# A nanobody against the helical face of a bacterial globin

A surface that mixes carboxylates with nonpolar side chains poses a difficult chemical problem: a binder must cover the greasy patches while compensating any charge that it removes from water. The site considered here, a largely helical face of a globin domain-containing protein from a Xanthomonadales bacterium, is such a surface. All structures and binding outcomes described are computed, not measured.

Target sequence: MNPEQITRLRRGFALLAADADGFARRFYDELFRIAPDARGLFTVDMALQRTKFVTMMASLVDMLDSASQSDVAARELGERHVGYGVRESDYDAVGTALLICLRHRLGEEWDESMETAWATFYGELAEAMIDGAEQA

Starting nanobody: QVQLQESGGGLVQAGGSLRLSCAASGSNVKDYSFDWDRQAPGKQRELVATIGRFGRIKYADSVKGRFTISRDNAKNTVYLQMNSLKPEDTAVYYCNAFGYFEGSGAAEYWGQGTQVTVSS

The predicted pose of the binder on its target:
């Protein structure tokens, strides 16, 4: 990712951080709305899942300045999720739900450049997580 | 709504190349994942290649290193470049679009197929 894309991502993360648990709640609601079959992948308390989501996002924000460090963090996240049956279509559903929720949270701040930056970020994250899961 | 039209098939000698196109209308290819499937006479439909909405690419083992899937958002078209073709690659090739959408959930569309024939 180039510096301009990183700047757009940091701004987006700052805006969502004001109510991170609320964002995580809307994210899972949207995910289950567009992809109802994804509900079967979560066997734990949804409050715990929202906490894990917020913690993961905060960790990735801290590493945005280094693409190689971001890749290592994503691989470790993928390794920690080994054995849970996440399919290829699940990654598309997750990314779509994320973009929908970001668009709603960011409102007038959301434009094509922001969407491209977040889609690129998510694509790189998903690729690294899948690689991490396959190697573990 | 979304319509998919495959083209680029035909007859080719073993070892040759073809490029299949899947032109979309009624929506943007950037919002979908795309599969290329193929079906030979008397055989079950087989997944050949996938390009996800967010860029992840996957191939069947039988075509790895020979086929390349790609997407051109400006032309609203998905491609399958097929090199080093073998008689076993003879089939009707189908394009499939699949996506998730706010409000409507999942949507899936198929093209009508294009014939590829590889002579020995």
């Amino acid at each position: 990712m180039n510096p301009e894309q990183i700047t757009r991502l940091r701004r987006g993360f700052a805006l969502l951080a004001a109510d991170a648990d609320g964002f995580a709640r809307r994210f899972y609601d949207e995910l289950f709305r567009i992809a109802p079959d994804a509900r079967g992948l979560f066997t734990v308390d949804m409050a715990l899942q929202r906490t894990k989501f917020v913690t993961m996002m905060a960790s990735l924000v801290d590493m945005l300045d280094s693409a190689s460090q971001s890749d290592v963090a994503a691989r470790e996240l993928g390794e920690r999720h080994v054995g849970y049956g996440v399919r290829e279509s699940d990654y598309d559903a997750v990314g779509t739900a994320l973009l929908i929720c970001l668009r709603h949270r960011l409102g007038e701040e959301w434009d094509e450049s922001m969407e491209t930056a977040w889609a690129t970020f998510y694509g790189e994250l998903a690729e690294a997580m899948i690689d991490g899961a396959e190697q573990a | 709504q979304v319509q998919l039209q495959e083209s680029g098939g035909g007859l080719v000698q073993a070892g040759g190349s073809l490029r299949l196109s899947c032109a979309a209308s009624g929506s943007n290819v950037k919002d979908y994942s795309f599969d290329w499937d193929r079906q030979a006479p008397g055989k079950q439909r087989e997944l050949v290649a996938t390009i996800g909405r967010f860029g992840r690419i996957k191939y069947a083992d039988s075509v790895k290193g020979r086929f390349t899937i790609s997407r051109d958002n400006a032309k609203n078209t998905v491609y399958l470049q097929m090199n080093s073709l073998k008689p076993e690659d003879t089939a009707v090739y189908y394009c499939n679009a699949f996506g998730y959408f706010e409000g409507s959930g999942a949507a899936e569309y198929w093209g009508q197929g294009t014939q590829v024939t590889v002579s020995s």

Residues are numbered sequentially along each chain, not by an antibody scheme. Each design alters the nanobody that is the current lead, initially the starting sequence.

## Aromatic contacts in CDR2 and CDR3

Relative to the current lead, Y100→R with G105→K makes the predicted interaction much weaker. In CDR3, Y100 lies against target I34, A35, D92, A93 and T96, while G105 only grazes I34. The variant cannot be placed reliably. Arginine may suit this partly nonpolar patch poorly, although the lysine could also be responsible.

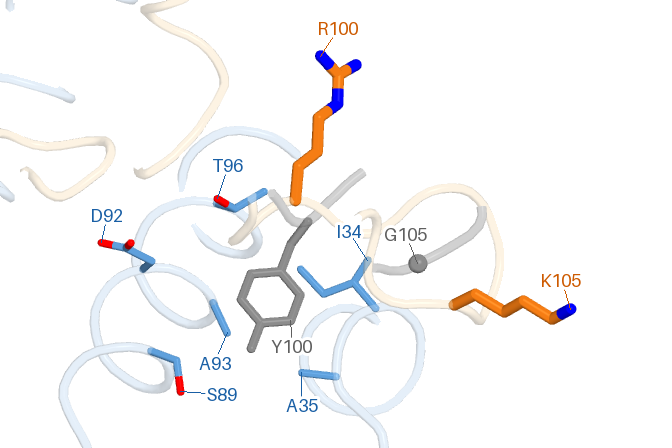
Y100→R and G105→K overlaid on the earlier pose near target I34, A35 and A93, with old side chains gray, new ones orange and target residues blue. The close-ups each come from a single predicted structure, whose polar contacts are dashed; only those that persist from model to model count as bonds in the text.

When F54→M and G105→F are introduced, the modelled complex is far weaker, and its geometry is uncertain. F54, in CDR2, occupies a hollow formed by target D92, G95, L99, A119 and Y122. Flexible methionine may fill this less well than a flat ring, or bulk at binder position 105 may disturb CDR3.

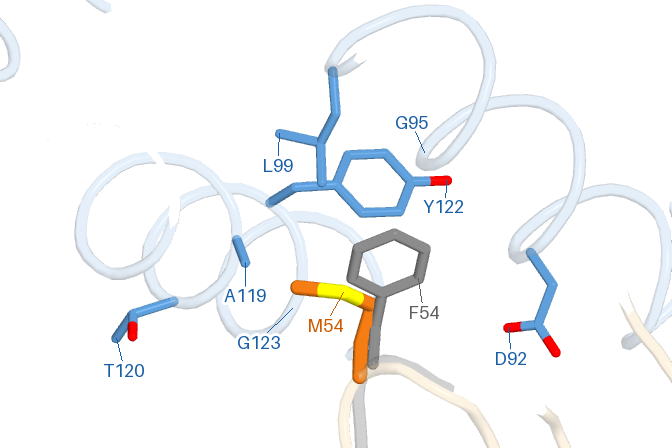
F54→M overlaid on the earlier pose beside target G95, L99, A119 and Y122.

## The surface around target D92

Computationally, the binder carrying G52→R and A106→R binds more favorably than the current lead, and replaces it. Where the CDR2 glycine hardly reached target D92, arginine forms a salt bridge with it and rests against E88 and S89. Binder S33 also gains a hydrogen bond to D92. In CDR3, R106 merely brushes target I34, as alanine did, so R52 is the likelier contributor, though neither is tested alone.

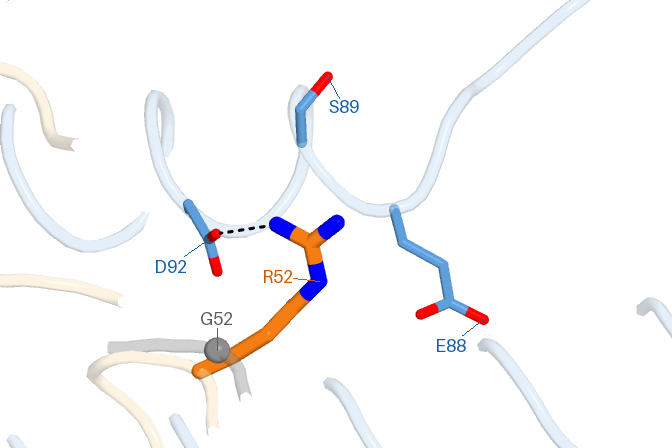
G52→R with target E88, S89 and D92.

Y100→P with G105→D is expected to leave affinity roughly intact, and the lead stands. Proline keeps only target D92 and A93 from the tyrosine's footprint, and D105 makes no lasting contact. Binder S33 and E102 lose their hydrogen bonds, but F54 gains contact with target T96 and E102 no longer sits near the acidic target E30. These effects may offset one another.

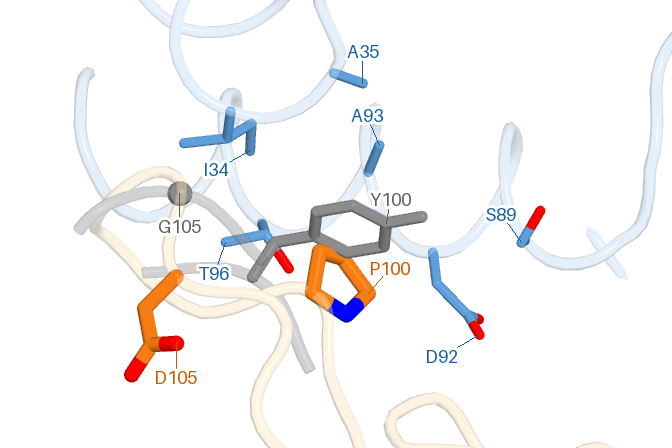
Y100→P and G105→D near target I34, D92 and A93.

Relative to the current lead, R53→S with R56→G greatly weakens the predicted interaction, leaving no dependable binding mode. In CDR2, R53 had hydrogen-bonded to target T96 and paired with E115. R56 had lain against target I130 and formed salt bridges with E88, E127 and E134. Removing both cations from so acidic a surface probably explains the loss, but their shares cannot be separated.

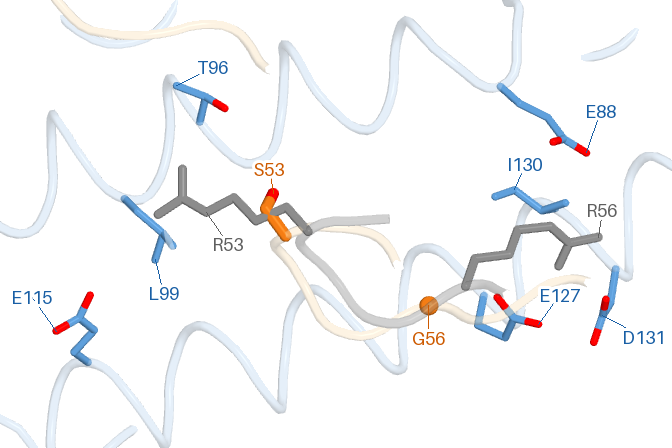
R53→S and R56→G with target E88, T96, E115, E127 and I130.

When R52→Q and F98→S are introduced, the modelled complex is essentially no different, and neither change is kept. Glutamine gives up the salt bridge and only skims target E88 and D92, while serine at CDR3 position 98 loses phenylalanine's faint contact with D92. Either the R52 bridge is dispensable or removing the ring compensates for it.

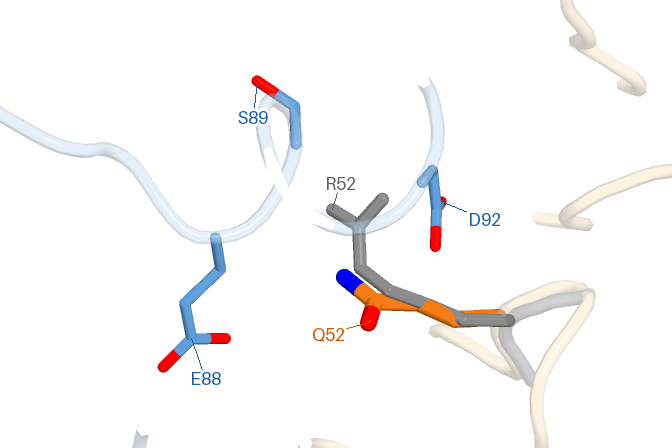
R52→Q beside target E88, S89 and D92.

The binder carrying F54→L and F101→V is computed to bind less favorably than the current lead. Leucine still meets target G95, A119 and Y122 but no longer D92 or L99. Binder R56 loses its bridges to target E88 and E127, and S33 its hydrogen bond. Since CDR3 position 101 is marginal with either residue, an underfilled hollow is the more plausible cause.

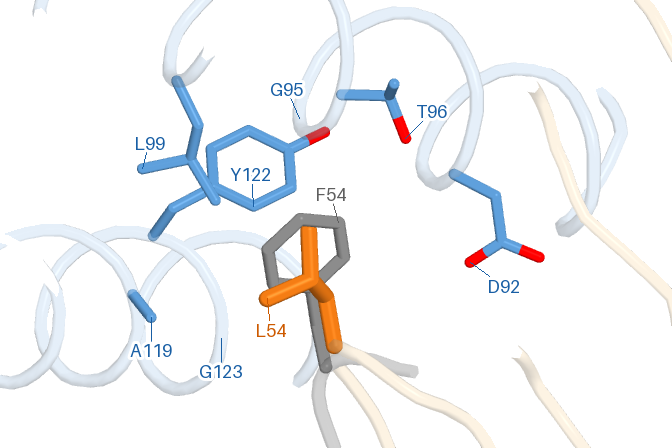
F54→L among target G95, L99, A119 and Y122.

S33→Y, in CDR1, is expected to lower affinity sharply. Serine's hydrogen bond to target D92 gives way to a ring pressed against that residue, and binder R56 loses its bridge to target E127. The hydrogen bond was lost earlier without evident cost, so crowding is the likelier explanation.

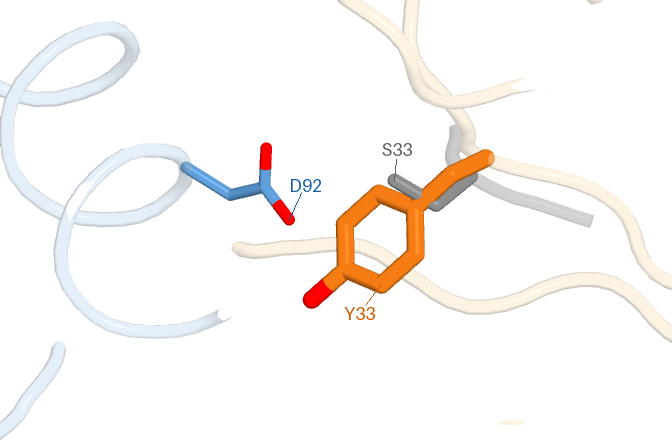
S33→Y beside target D92.

## The acidic rim and the nonpolar hollow

Relative to the current lead, R56→I with G105→I makes the predicted interaction far weaker. I56 preserves contact with target I130 but cannot pair with the surrounding glutamates, and a new bridge from binder K58 to target E134 does not rescue the design. I105, like glycine, scarcely meets target I34. The pattern suggests that position 56 needs charge as well as hydrocarbon, although I105 may share the blame.

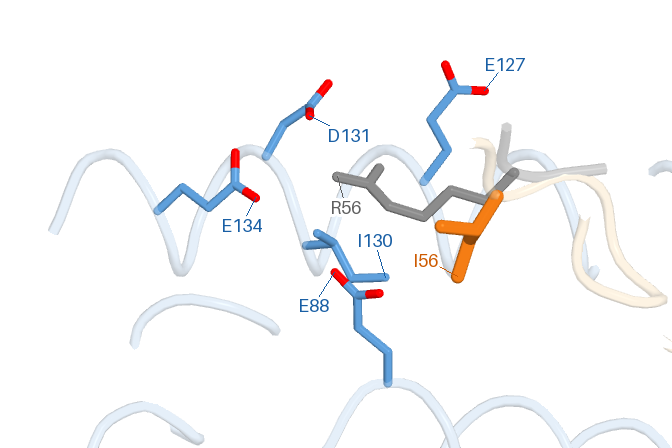
R56→I with target E88, E127, I130 and E134.

When F98→E is introduced, the modelled complex is tighter, and this design becomes the current lead. A ring that barely reached target D92 is replaced by a carboxylate close to it, which would ordinarily be repulsive. The gain belongs to this change alone, but the contacts do not explain it.

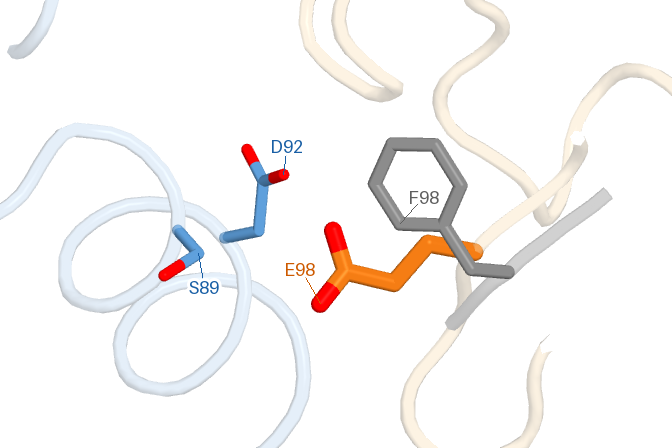
F98→E near target S89 and D92.

Computationally, the binder carrying F54→L and G105→R binds far less favorably than the current lead, with no trustworthy placement. The ring again leaves the hollow beside target L99 and Y122. The drop exceeds that of the earlier leucine design, perhaps because arginine is unwelcome at the glycine near target I34, although the parent sequence also differs.

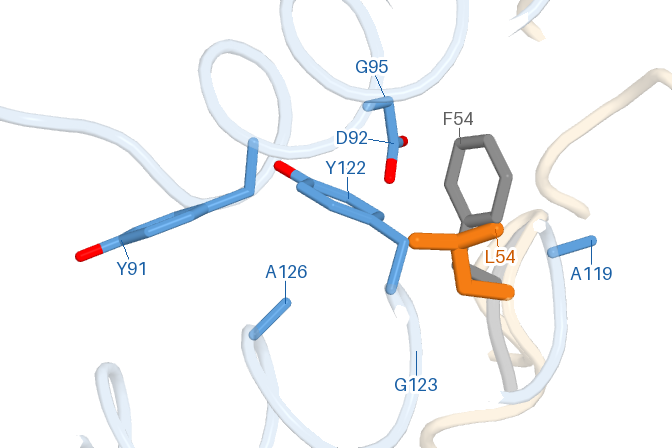
F54→L overlaid on the earlier pose near target D92, G95, A119 and Y122.

R53→T with F101→E is expected to raise affinity, and both changes are carried forward. Position 53 exchanges a hydrogen bond to target T96 for close contact with D92, while position 101 remains at the edge of target I34. Binder S33 loses its hydrogen bond. Compact threonine may fit better, or glutamate may suit a peripheral position better than a greasy ring. Either way, R53 appears unnecessary.

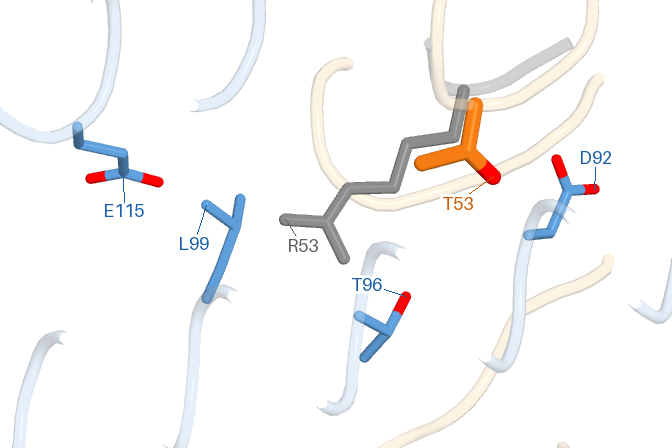
R53→T with target D92, T96 and E115.

## CDR1 and the neighbouring loops

Relative to the current lead, D31→Y with Y100→P makes the predicted interaction weaker. In CDR1, an aspartate near target E115 becomes a ring lying on target T96, L99 and I100, while P100 retains only I34. The binder shifts, so that its residues 101 to 103 form backbone hydrogen bonds with target R33, and E102 loses target I100 and R103. Since proline was tolerated in an earlier pairing, the new tyrosine may be displacing CDR3.

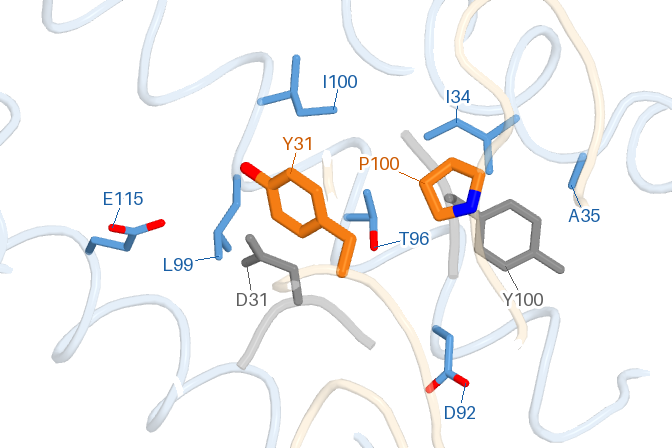
D31→Y and Y100→P with target I34, T96, L99 and I100.

When K30→N and Y100→R are introduced, the modelled complex is much weaker. Asparagine forfeits the CDR1 lysine's salt bridge to target E115, and R100 makes only glancing contact with target I34 and A35. Both losses may matter, and arginine at position 100 again accompanies a large decline.

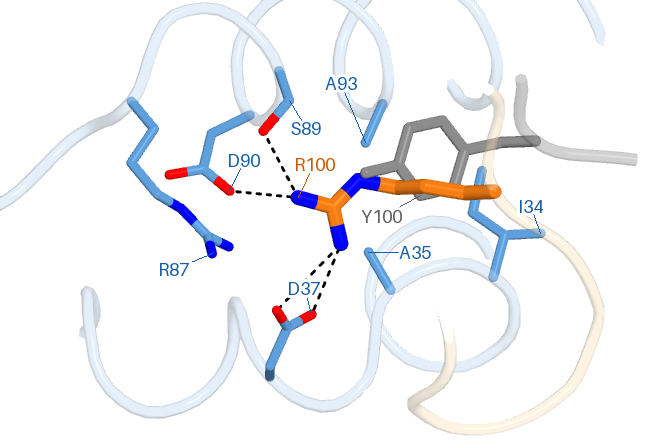
Y100→R near target I34, A35 and A93.

The binder carrying T53→D is computed to bind far less favorably than the current lead. Aspartate sits against target D92 just as threonine did. Binder S33 regains its hydrogen bond, while R56 loses some contact with target E127. Two carboxylates pressed together probably repel, a penalty that binder E98, merely nearby, seems to escape.

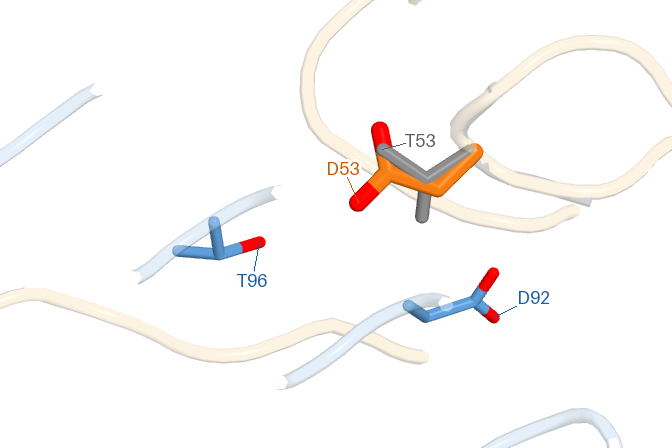
T53→D beside target D92 and T96.

F54→D with E102→V is expected to lower affinity severely, and no reliable complex emerges. Aspartate offers charge to a largely nonpolar hollow bordered by target D92. Valine, in CDR3, cannot reproduce glutamate's salt bridge to target R103 or hydrogen bond to H104. Either change could account for the result.

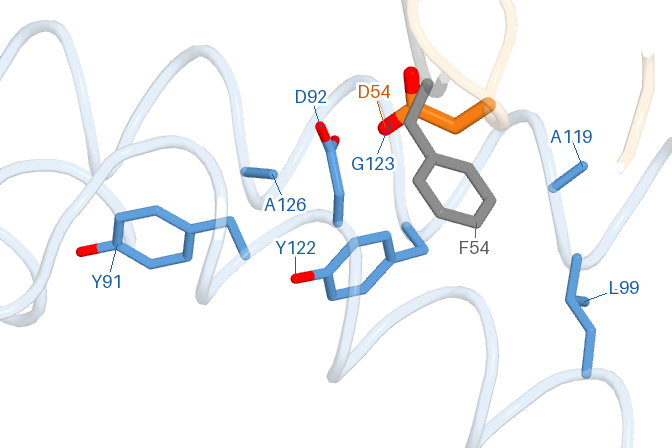
F54→D with target D92, L99, A119 and Y122.

## The assembled interface

The best design overall carries G52→R, R53→T, F98→E, F101→E and A106→R. It is predicted to bind far better than the starting nanobody, with a confidently modelled interface.

Final nanobody: QVQLQESGGGLVQAGGSLRLSCAASGSNVKDYSFDWDRQAPGKQRELVATIRTFGRIKYADSVKGRFTISRDNAKNTVYLQMNSLKPEDTAVYYCNAEGYEEGSGRAEYWGQGTQVTVSS

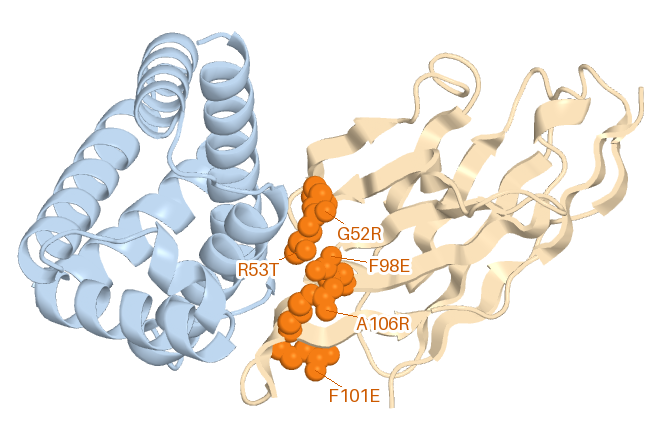
The final complex, with the target pale blue, the binder pale orange and side chains that differ from the start as orange spheres.

The predictions favor an aromatic ring at binder position 54, in the hollow by target L99 and Y122, and arginine at 56, across I130 and the acidic rim of E88, E127, D131 and E134. Tyrosine at 100 covers the patch around target I34 and A93, though proline is tolerated in one pairing. Binder K30, K58 and E102 pair with target E115, E88 and R103, respectively. These preferences rest on contacts and paired changes, not on isolated tests.

Around target D92, the models favor a small side chain at binder position 33, threonine at 53 and, for unclear reasons, glutamate at 98. Arginine at 52 fits but may be replaceable. The clearest things to avoid are tyrosine at 33 and aspartate at 53. Arginine at 100, large side chains at 105 and replacements of F54 or R56 also consistently accompany weaker predicted binding.